# Fitting a minibinder to a helix and its flanking loops

The chemical problem at this site was one of mixed character. A target helix offered aliphatic and aromatic side chains interspersed with hydroxyls and charges, with loops on either side. A binder had to cover the greasy parts without stranding polar groups away from water.

The target was the UPF0102 protein BCF55_1764 from Aquificaceae: MRRGSEYEEIAARYLENLGYLILAKNYHCGSGEIDIVALEGKELVFVEVKGGRDTEFGHPAERFNAKKLTRMLSCVFRFMEERSLDMPFRIDLLVVLEGRIEHYKNLGYY

The starting design was a 72-residue minibinder: MREYYLESEDELEELKEHLEDLTNALKEAIKTLKVKVYIRIRVFDSKTGKYKYYEYVYDSVKREAKVRELPQ

Predicted complex (target, then binder):
């Protein structure tokens, strides 16, 4: 059974192999956290990592509840504000499973 | 544009509280960036058995938010 930090390392390696630049891991912003902040070309990518046997989610179209949305966006904009980054961004979900990774881009667009 | 799903037994009151929290959080996070944050909200109305759709917009220049109901 893998630990949460192990899933984040696997996710970060996956993104690096795709050509992403990892800017931060485990970014904390008060009451919230972003697992991975990365850059794909000229777009910031804020990544949530799920792993193991987290059957509570298990689906690519996971929707954010209001509290999680507030925490996530607060972290996103704090990160950008602190670094004076005025650029496009998106939020991705990486699900780390046995033998594969499922990558869901632009959560919240349907 | 992003779509987010809220589910609440007291949907109207809970929605208002959540949007106030979001607005306050964005005000604290955004000091100099000039952006508009658009969020599409879906709320289940148990009285009609149907969803209602709203658009929330936070304007960082004006530092205020507005909500409007979207047509079906």
């Amino acid at each position: 059974m893998r630990r949460g930090s192990e899933y984040e390392e696997i996710a970060a390696r996956y993104l690096e192999n795709l050509g992403y630049l990892i800017l931060a891991k485990n970014y904390h912003c008060g009451s919230g956290e972003i697992d991975i902040v990365a850059l794909e070309g000229k777009e910031l990518v804020f990544v949530e990592v799920k792993g193991g046997r987290d059957t509570e989610f298990g689906h690519p179209a996971e929707r954010f509840n209001a509290k999680k949305l507030t925490r996530m966006l607060s972290c996103v904009f704090r990160f950008m504000e602190e670094r004076s980054l005025d650029m496009p961004f998106r939020i991705d979900l990486l699900v780390v499973l046995e033998g594969r990774i499922e990558h869901y881009k632009n959560l919240g667009y349907y | 544009m992003r779509e987010y799903y809220l589910e609440s037994e007291d949907e109207l009151e809970e929605l208002k509280e959540h949007l106030e929290d979001l607005t306050n959080a964005l005000k604290e996070a955004i000091k100099t960036l000039k952006v508009k944050v658009y969020i599409r909200i879906r709320v289940f109305d148990s009285k009609t058995g149907k969803y209602k759709y709203y658009e929330y917009v936070y304007d960082s220049v004006k530092r205020e938010a507005k909500v409007r109901e979207l047509p079906q």

Every structure and binding outcome here came from computation, not experiment. Each variant carried substitutions in the binder and was compared with the template, meaning the best design up to that point.

## Variant 1

Binding-wise, p.Met1Leu/p.Tyr5Trp/p.Ala29Arg was predicted to be severely impaired. No reliable pose emerged. Binder Ala29, on the first helix, had nestled against target Ser74, Phe77 and Arg78, where arginine would bring both bulk and a like charge. But the binder's terminus and Tyr5, which lay against target Arg63, had changed too.

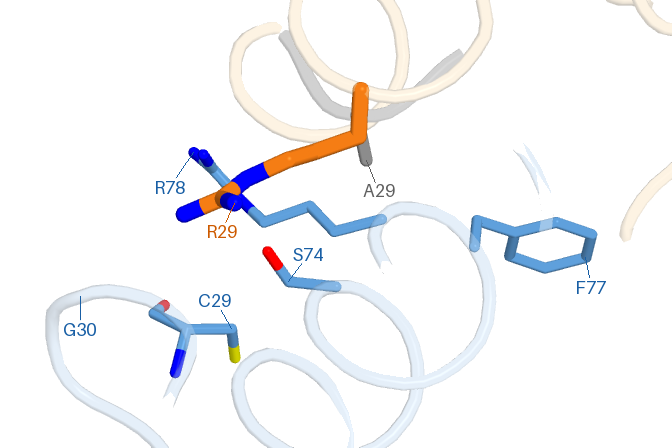
The p.Ala29Arg substitution overlaid on the earlier pose near Ser74, Phe77 and Arg78, with the old side chain gray, the new one orange and target residues blue. Only one of the repeated predictions is pictured each time, with dashes for its possible hydrogen bonds; only those that persist from model to model count as bonds in the text.

## Variant 2

The combination p.Met1Leu/p.Ala29Leu/p.Ile30His was expected to lower affinity sharply. Again the complex could not be modelled reliably. Leucine may have crowded binder position 29, while histidine replaced a greasy loop residue that had rested on target Phe77. The starting design remained the template.

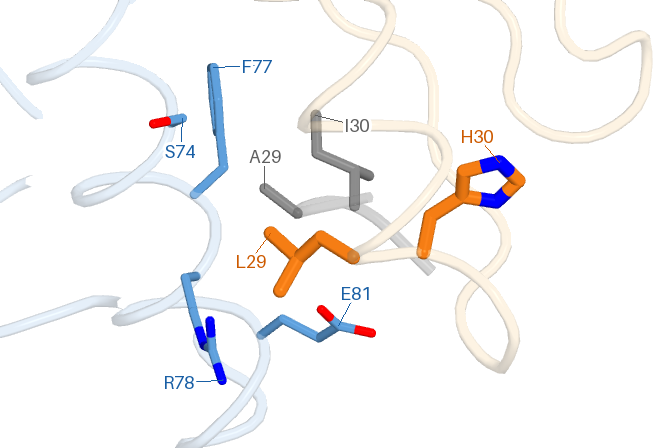
The p.Ala29Leu/p.Ile30His substitutions near target Ser74, Phe77, Arg78 and Glu81.

## Variant 3

With p.Asn24Glu/p.Ala29Ser/p.Tyr58Phe in place, the target was predicted to be engaged far better. Binder Ser29 stayed small but added a hydrogen bond to target Ser74, hydroxyl being a natural partner for hydroxyl. The pose shifted, and binder Glu7 gained a salt bridge to target Arg63. Binder positions 24 and 58 made no lasting contact, so serine was the likeliest contributor, though untested alone. All three substitutions entered the template.

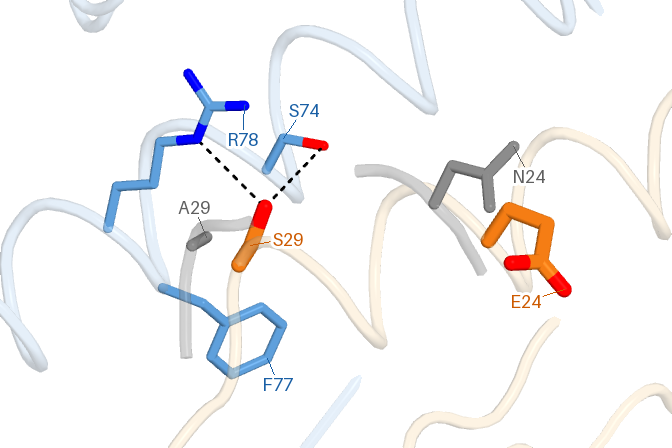
The p.Asn24Glu/p.Ala29Ser substitutions, with target Ser74, Phe77 and Arg78.

## Variant 4

With p.Glu7Gln/p.His18Phe/p.Tyr53Thr, the binder was expected to bind much less tightly. Neutral Gln7, on its first strand, lost the salt bridge to target Arg63. On its helix, Phe18 kept target Ala66 but traded Phe64 for Leu69, and in the shifted pose binder Ile39 lost Leu69. Binder position 53 stayed outside the interface.

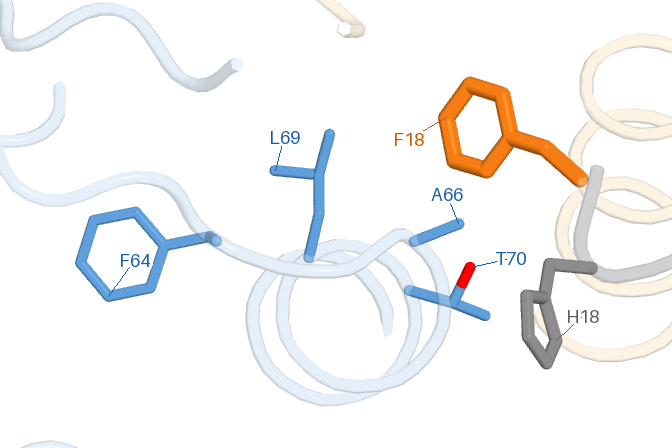
The p.His18Phe substitution among target Phe64, Ala66, Leu69 and Thr70.

## Variant 5

The model suggested that p.Glu7Gln/p.His18Phe left affinity far lower than the template's. The loss therefore did not require p.Tyr53Thr. Binder Gln7 had no lasting partner, and Phe18 again took up target Leu69 as Ile39 let go. The larger, nonpolar ring may have disturbed packing between the helices.

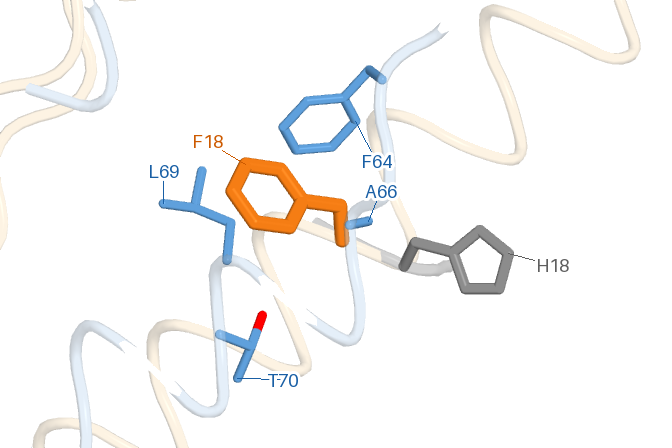
The p.His18Phe substitution beside target Phe64, Ala66 and Leu69.

## Variant 6

For p.Met1Tyr/p.Tyr5Asp/p.Ala25Thr, the computed verdict was a heavy loss. No dependable pose remained. In the template, binder Met1 touched target Gly108, Ala25 grazed Thr70 and Ser74, and Tyr5 lay along target residues 61 to 63, pairing its backbone with Glu62 and Phe64. Aspartate favors strands poorly and might have repelled Glu62, although blame could not be divided.

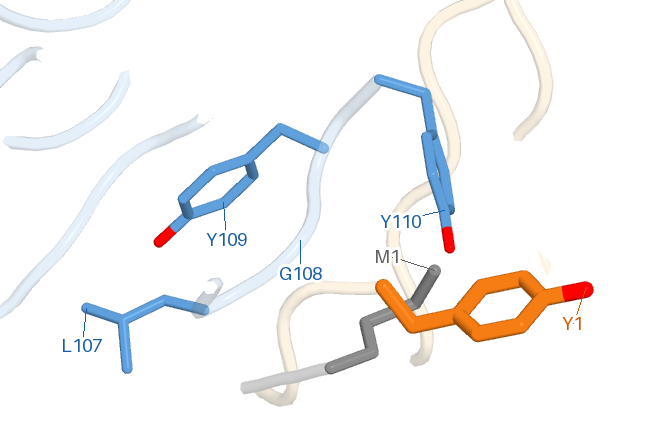
The p.Met1Tyr substitution overlaid on the earlier pose near target Leu107 through Tyr110.

## Variant 7

In binding terms, p.Glu7Gln/p.Ser29Ala was predicted to be impaired. Binder Gln7 still touched target Arg63 and Ala29 still touched Ser74, but the salt bridge and hydrogen bond were gone, suggesting that one or both had helped. The drop was milder than in variant 5, casting further suspicion on p.His18Phe.

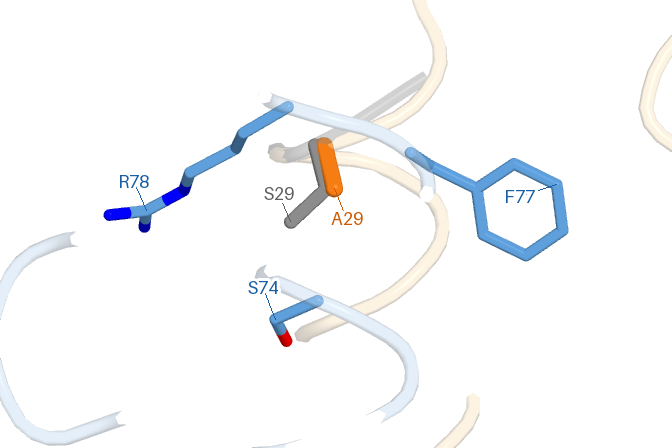
The p.Ser29Ala substitution facing target Ser74, Phe77 and Arg78.

## Variant 8

The pair p.Ser29Ala/p.Val35Pro was expected to weaken affinity greatly. Binder Ala29 moved from target Ser74 to Arg78, and Pro35, on the second strand, lost valine's contact with Phe77. Proline lacks a backbone amide hydrogen and may have distorted that strand, whose Ile39 also left target Leu69 as the pose changed.

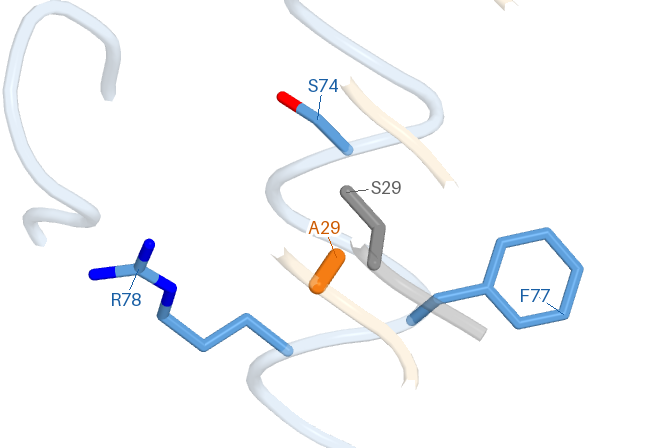
The p.Ser29Ala substitution with target Ser74, Phe77 and Arg78.

## Variant 9

With p.Glu11Asp/p.Ile39Gln in place, the modelled binder engaged the target about as well as the template did. The shorter Asp11 lost a salt bridge to target Arg63, while Gln39 still lay against Leu69, presumably through its methylene groups. Fresh contacts, including binder Leu6 on target Tyr109, may have compensated. Neither substitution was kept.

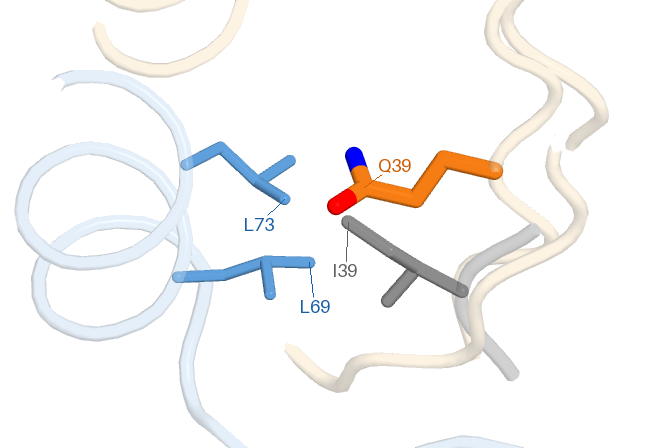
The p.Ile39Gln substitution beside target Leu69 and Leu73.

## Variant 10

With p.His18Phe/p.Glu28Tyr/p.Ser29Asp, the binder was expected to hold on far less tightly. Its placement became unreliable. Binder Glu28 had lacked a lasting partner, but aspartate at 29 put a charge, costly to bury, where serine had met target Ser74. The already suspect Phe18 prevented a clean reading.

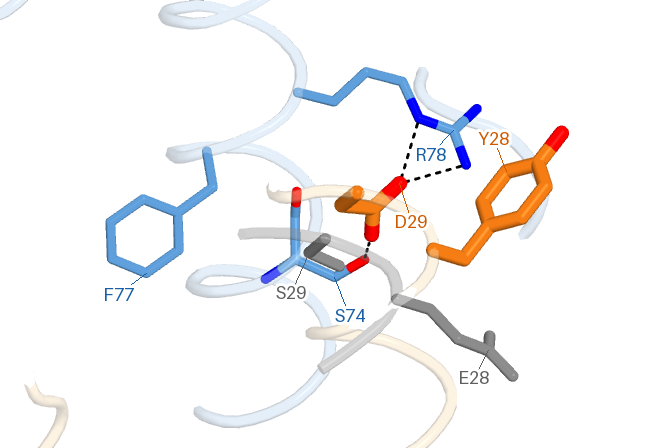
The p.Glu28Tyr/p.Ser29Asp substitutions near target Ser74, Phe77 and Arg78.

## Variant 11

Modelling suggested that p.Met1Gly/p.Tyr4Glu/p.Glu28Met left affinity much lower. No convincing complex formed. Binder Tyr4, on the first strand, had touched target Glu62, Phe64, Leu69 and Tyr109, hydrogen bonding to the last. Replacing that ring with an acid beside Glu62 was a plausible cause, though glycine also removed the side chain that had touched target Gly108.

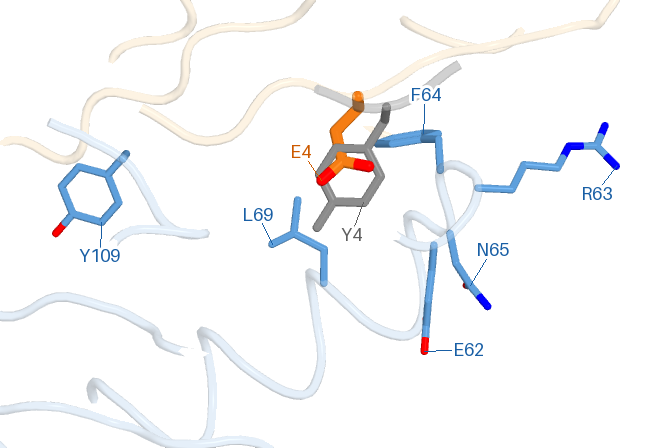
The p.Tyr4Glu substitution among target Glu62, Phe64, Leu69 and Tyr109.

## Variant 12

The predicted verdict on p.Arg2His/p.Leu22Tyr was a large loss. Binder Arg2 had formed salt bridges with target Glu48 and Glu62 and paired its backbone with Leu107. Histidine, shorter and mostly neutral, landed instead on the target helix, hydrogen bonding to Thr70. Binder Tyr22 retained leucine's contact with Thr70, but the rearrangement cost binder Glu7 its salt bridge.

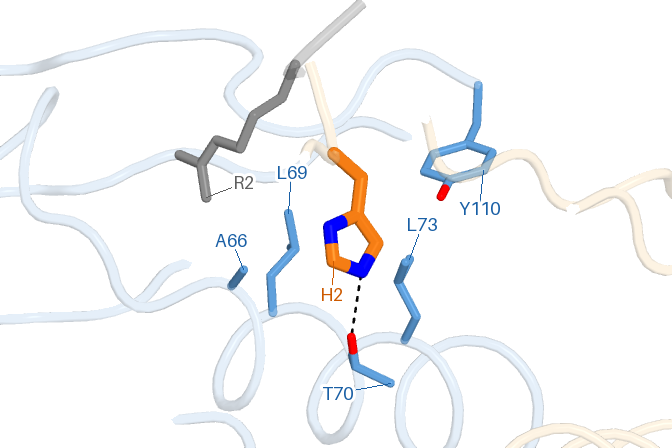
The p.Arg2His substitution near target Ala66, Leu69, Thr70 and Leu73, with the old binder overlaid on the new pose.

## Variant 13

As for binding, p.Arg2Lys/p.Tyr4Asn/p.Glu28Gln was predicted to be badly impaired. Binder Lys2 kept its charge but found no stable partner, and Asn4 exchanged tyrosine's broad packing for a hydrogen bond to the backbone of target Asn106. Binder Gln28 stayed clear of the target. The first strand slid, perhaps for want of its large anchoring side chains.

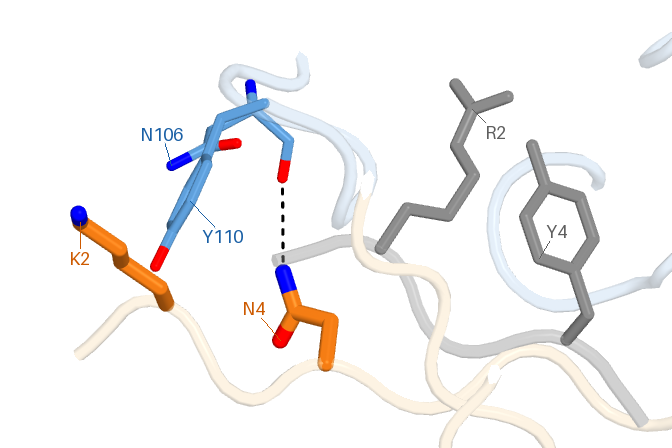
The p.Arg2Lys/p.Tyr4Asn substitutions with target Asn106 and Tyr110, the old binder overlaid on the new pose.

## Variant 14

Together, p.Ala25Ser/p.Glu28Asp/p.Leu33Arg were expected to reduce affinity steeply. In the binder's loop, Leu33 had covered target Met80, Glu81 and Asp86, with its backbone hydrogen bonded to Glu81. Arginine managed only a hydrogen bond to the backbone of target Leu85, suggesting that nonpolar packing mattered despite the nearby acids. Binder Ser25 and Asp28 merely brushed the target in the altered pose.

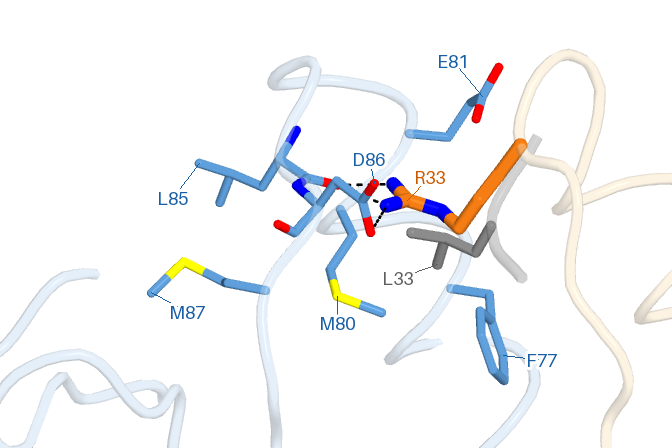
The p.Leu33Arg substitution near target Met80, Glu81, Leu85 and Asp86.

## Variant 15

Carrying p.Arg2Tyr/p.Ala25Leu/p.Lys31Glu, the modelled binder engaged the target far worse. Its Tyr2 gave up arginine's salt bridges for a greasy patch including target Leu69, Leu73 and Phe89, and its Leu25 pressed on target Ser31 and Ser74. Binder Glu31 kept a backbone hydrogen bond to target Glu81 but set acid beside acid. The pose moved, and the added packing apparently could not compensate.

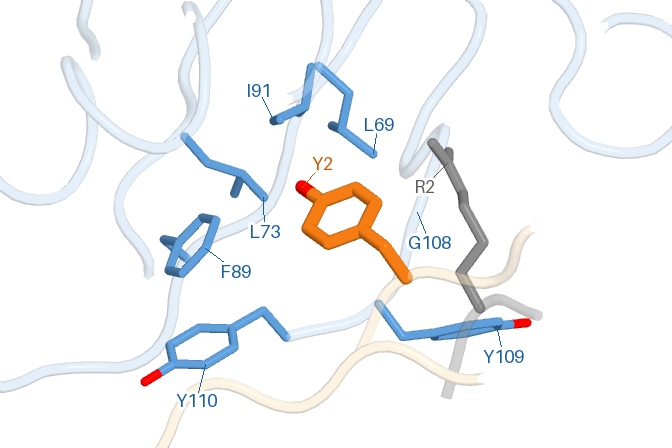
The p.Arg2Tyr substitution among target Leu69, Leu73, Phe89 and Ile91, with the old binder overlaid on the new pose.

## Variant 16

With p.Tyr4Lys/p.Leu33Lys, much looser binding was expected. The binder had no trustworthy placement. Both its strand contact with target Phe64 and Leu69 and its loop contact with Met80 now depended on flexible, charged residues, probably poor covers for such greasy surfaces.

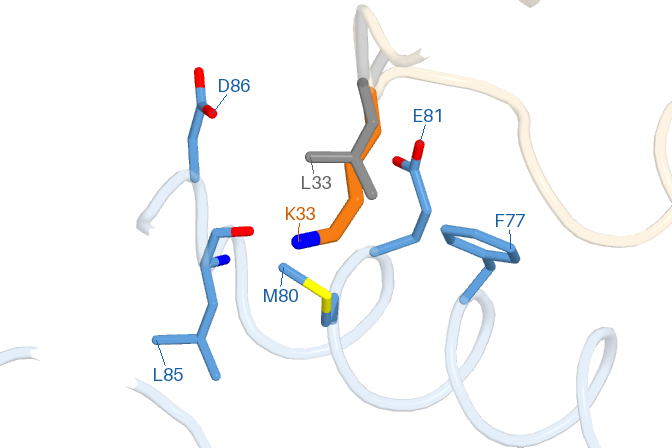
The p.Leu33Lys substitution overlaid on the earlier pose near target Met80, Glu81 and Asp86.

## Variant 17

The model indicated that p.Arg2Gly/p.Ile30Ala left affinity far below the template's. The pose was again unresolved. Glycine removed the binder side chain that bridged target Glu48 and Glu62, while alanine shortened one resting on Phe77. Either truncation could have been responsible.

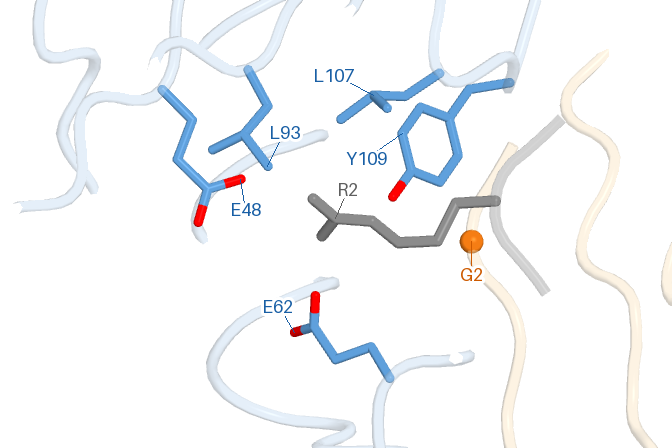
The p.Arg2Gly substitution overlaid on the earlier pose near target Glu48, Glu62 and Leu107.

## Variant 18

For p.Tyr5His/p.Ala25Val, the computed verdict was a loss. Binder Val25 made fuller contact with target Thr70 and Ser74 than alanine had. Binder His5, however, left the loop around target Glu62, pairing its backbone with Gly108 and lying against Tyr110. Contacts were exchanged as the pose shifted, and they did not clearly explain the decline.

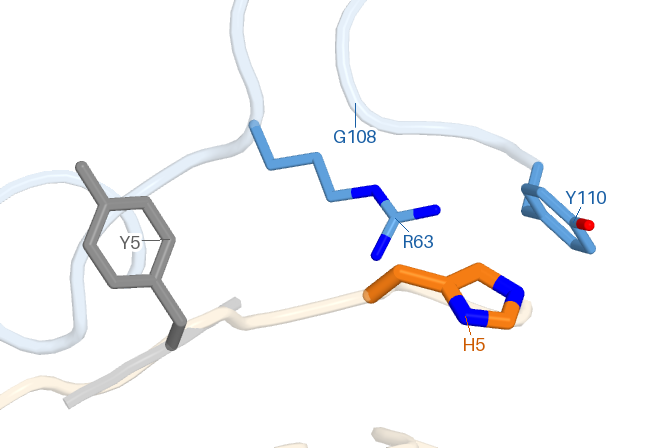
The p.Tyr5His substitution with target Arg63, Gly108 and Tyr110, the old binder overlaid on the new pose.

## Variant 19

Binding-wise, p.Ser8Val/p.Tyr53Thr was predicted to be improved. Binder Ser8 had made no lasting contact, whereas Val8 settled against target Phe64, Asn65 and Leu69. Valine suits both a strand and a greasy patch, making it the likelier contributor, since Thr53 stayed off the interface. Binder Glu7 lost its salt bridge, but Glu9 now paired with target Arg63. Both substitutions were kept.

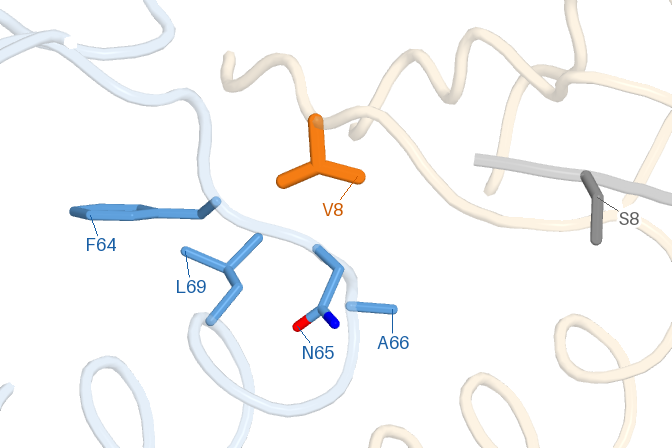
The p.Ser8Val substitution against target Phe64, Asn65 and Leu69, with the old binder overlaid on the new pose.

## The final design and what this target wants

Variant 19 was the best overall, carrying p.Ser8Val/p.Asn24Glu/p.Ala29Ser/p.Tyr53Thr/p.Tyr58Phe. Its interface was modelled confidently, and its predicted binding far exceeded that of the starting design.

Final sequence: MREYYLEVEDELEELKEHLEDLTEALKESIKTLKVKVYIRIRVFDSKTGKYKTYEYVFDSVKREAKVRELPQ

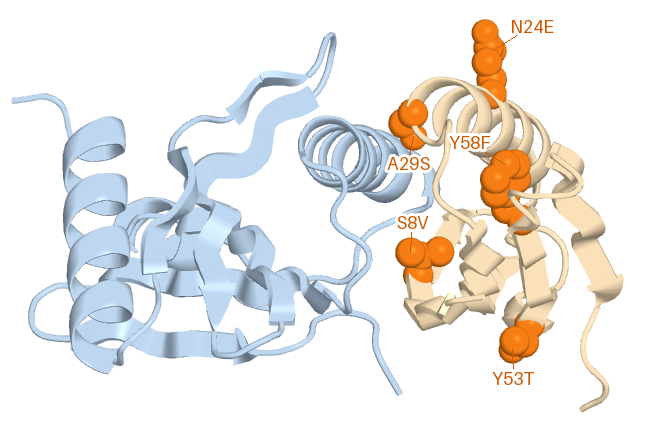
The whole final complex, with the target pale blue, the binder pale orange and side chains differing from the start as orange spheres.

The predictions favored a binder whose first strand offered arginine at 2, an aromatic ring at 4, a compact hydrophobe at 8 and an acid near target Arg63. That strand's partners varied between models: in the final one, binder Arg2 paired with target Asp86, and Tyr4 lay on Phe77, Pro88 and Phe89.

Along the target helix, they favored keeping binder His18 by Ala66, Leu22 by Thr70 and a small serine at 29 facing Ser74, although its hydrogen bond was absent from the final model. Nonpolar binder residues 26, 30 and 37 covered target Phe77. The binder's loop at 31 to 33 held target Glu81 through backbone hydrogen bonds, with Leu33 on Met80.

Because substitutions always came in groups, the cautions remained inferences. The predictions disfavored bulk or charge at binder position 29, polar or charged replacements for Tyr4 and Leu33, loss of Arg2 or Tyr5, phenylalanine at 18, proline at 35, and an acid at 31 facing target Glu81.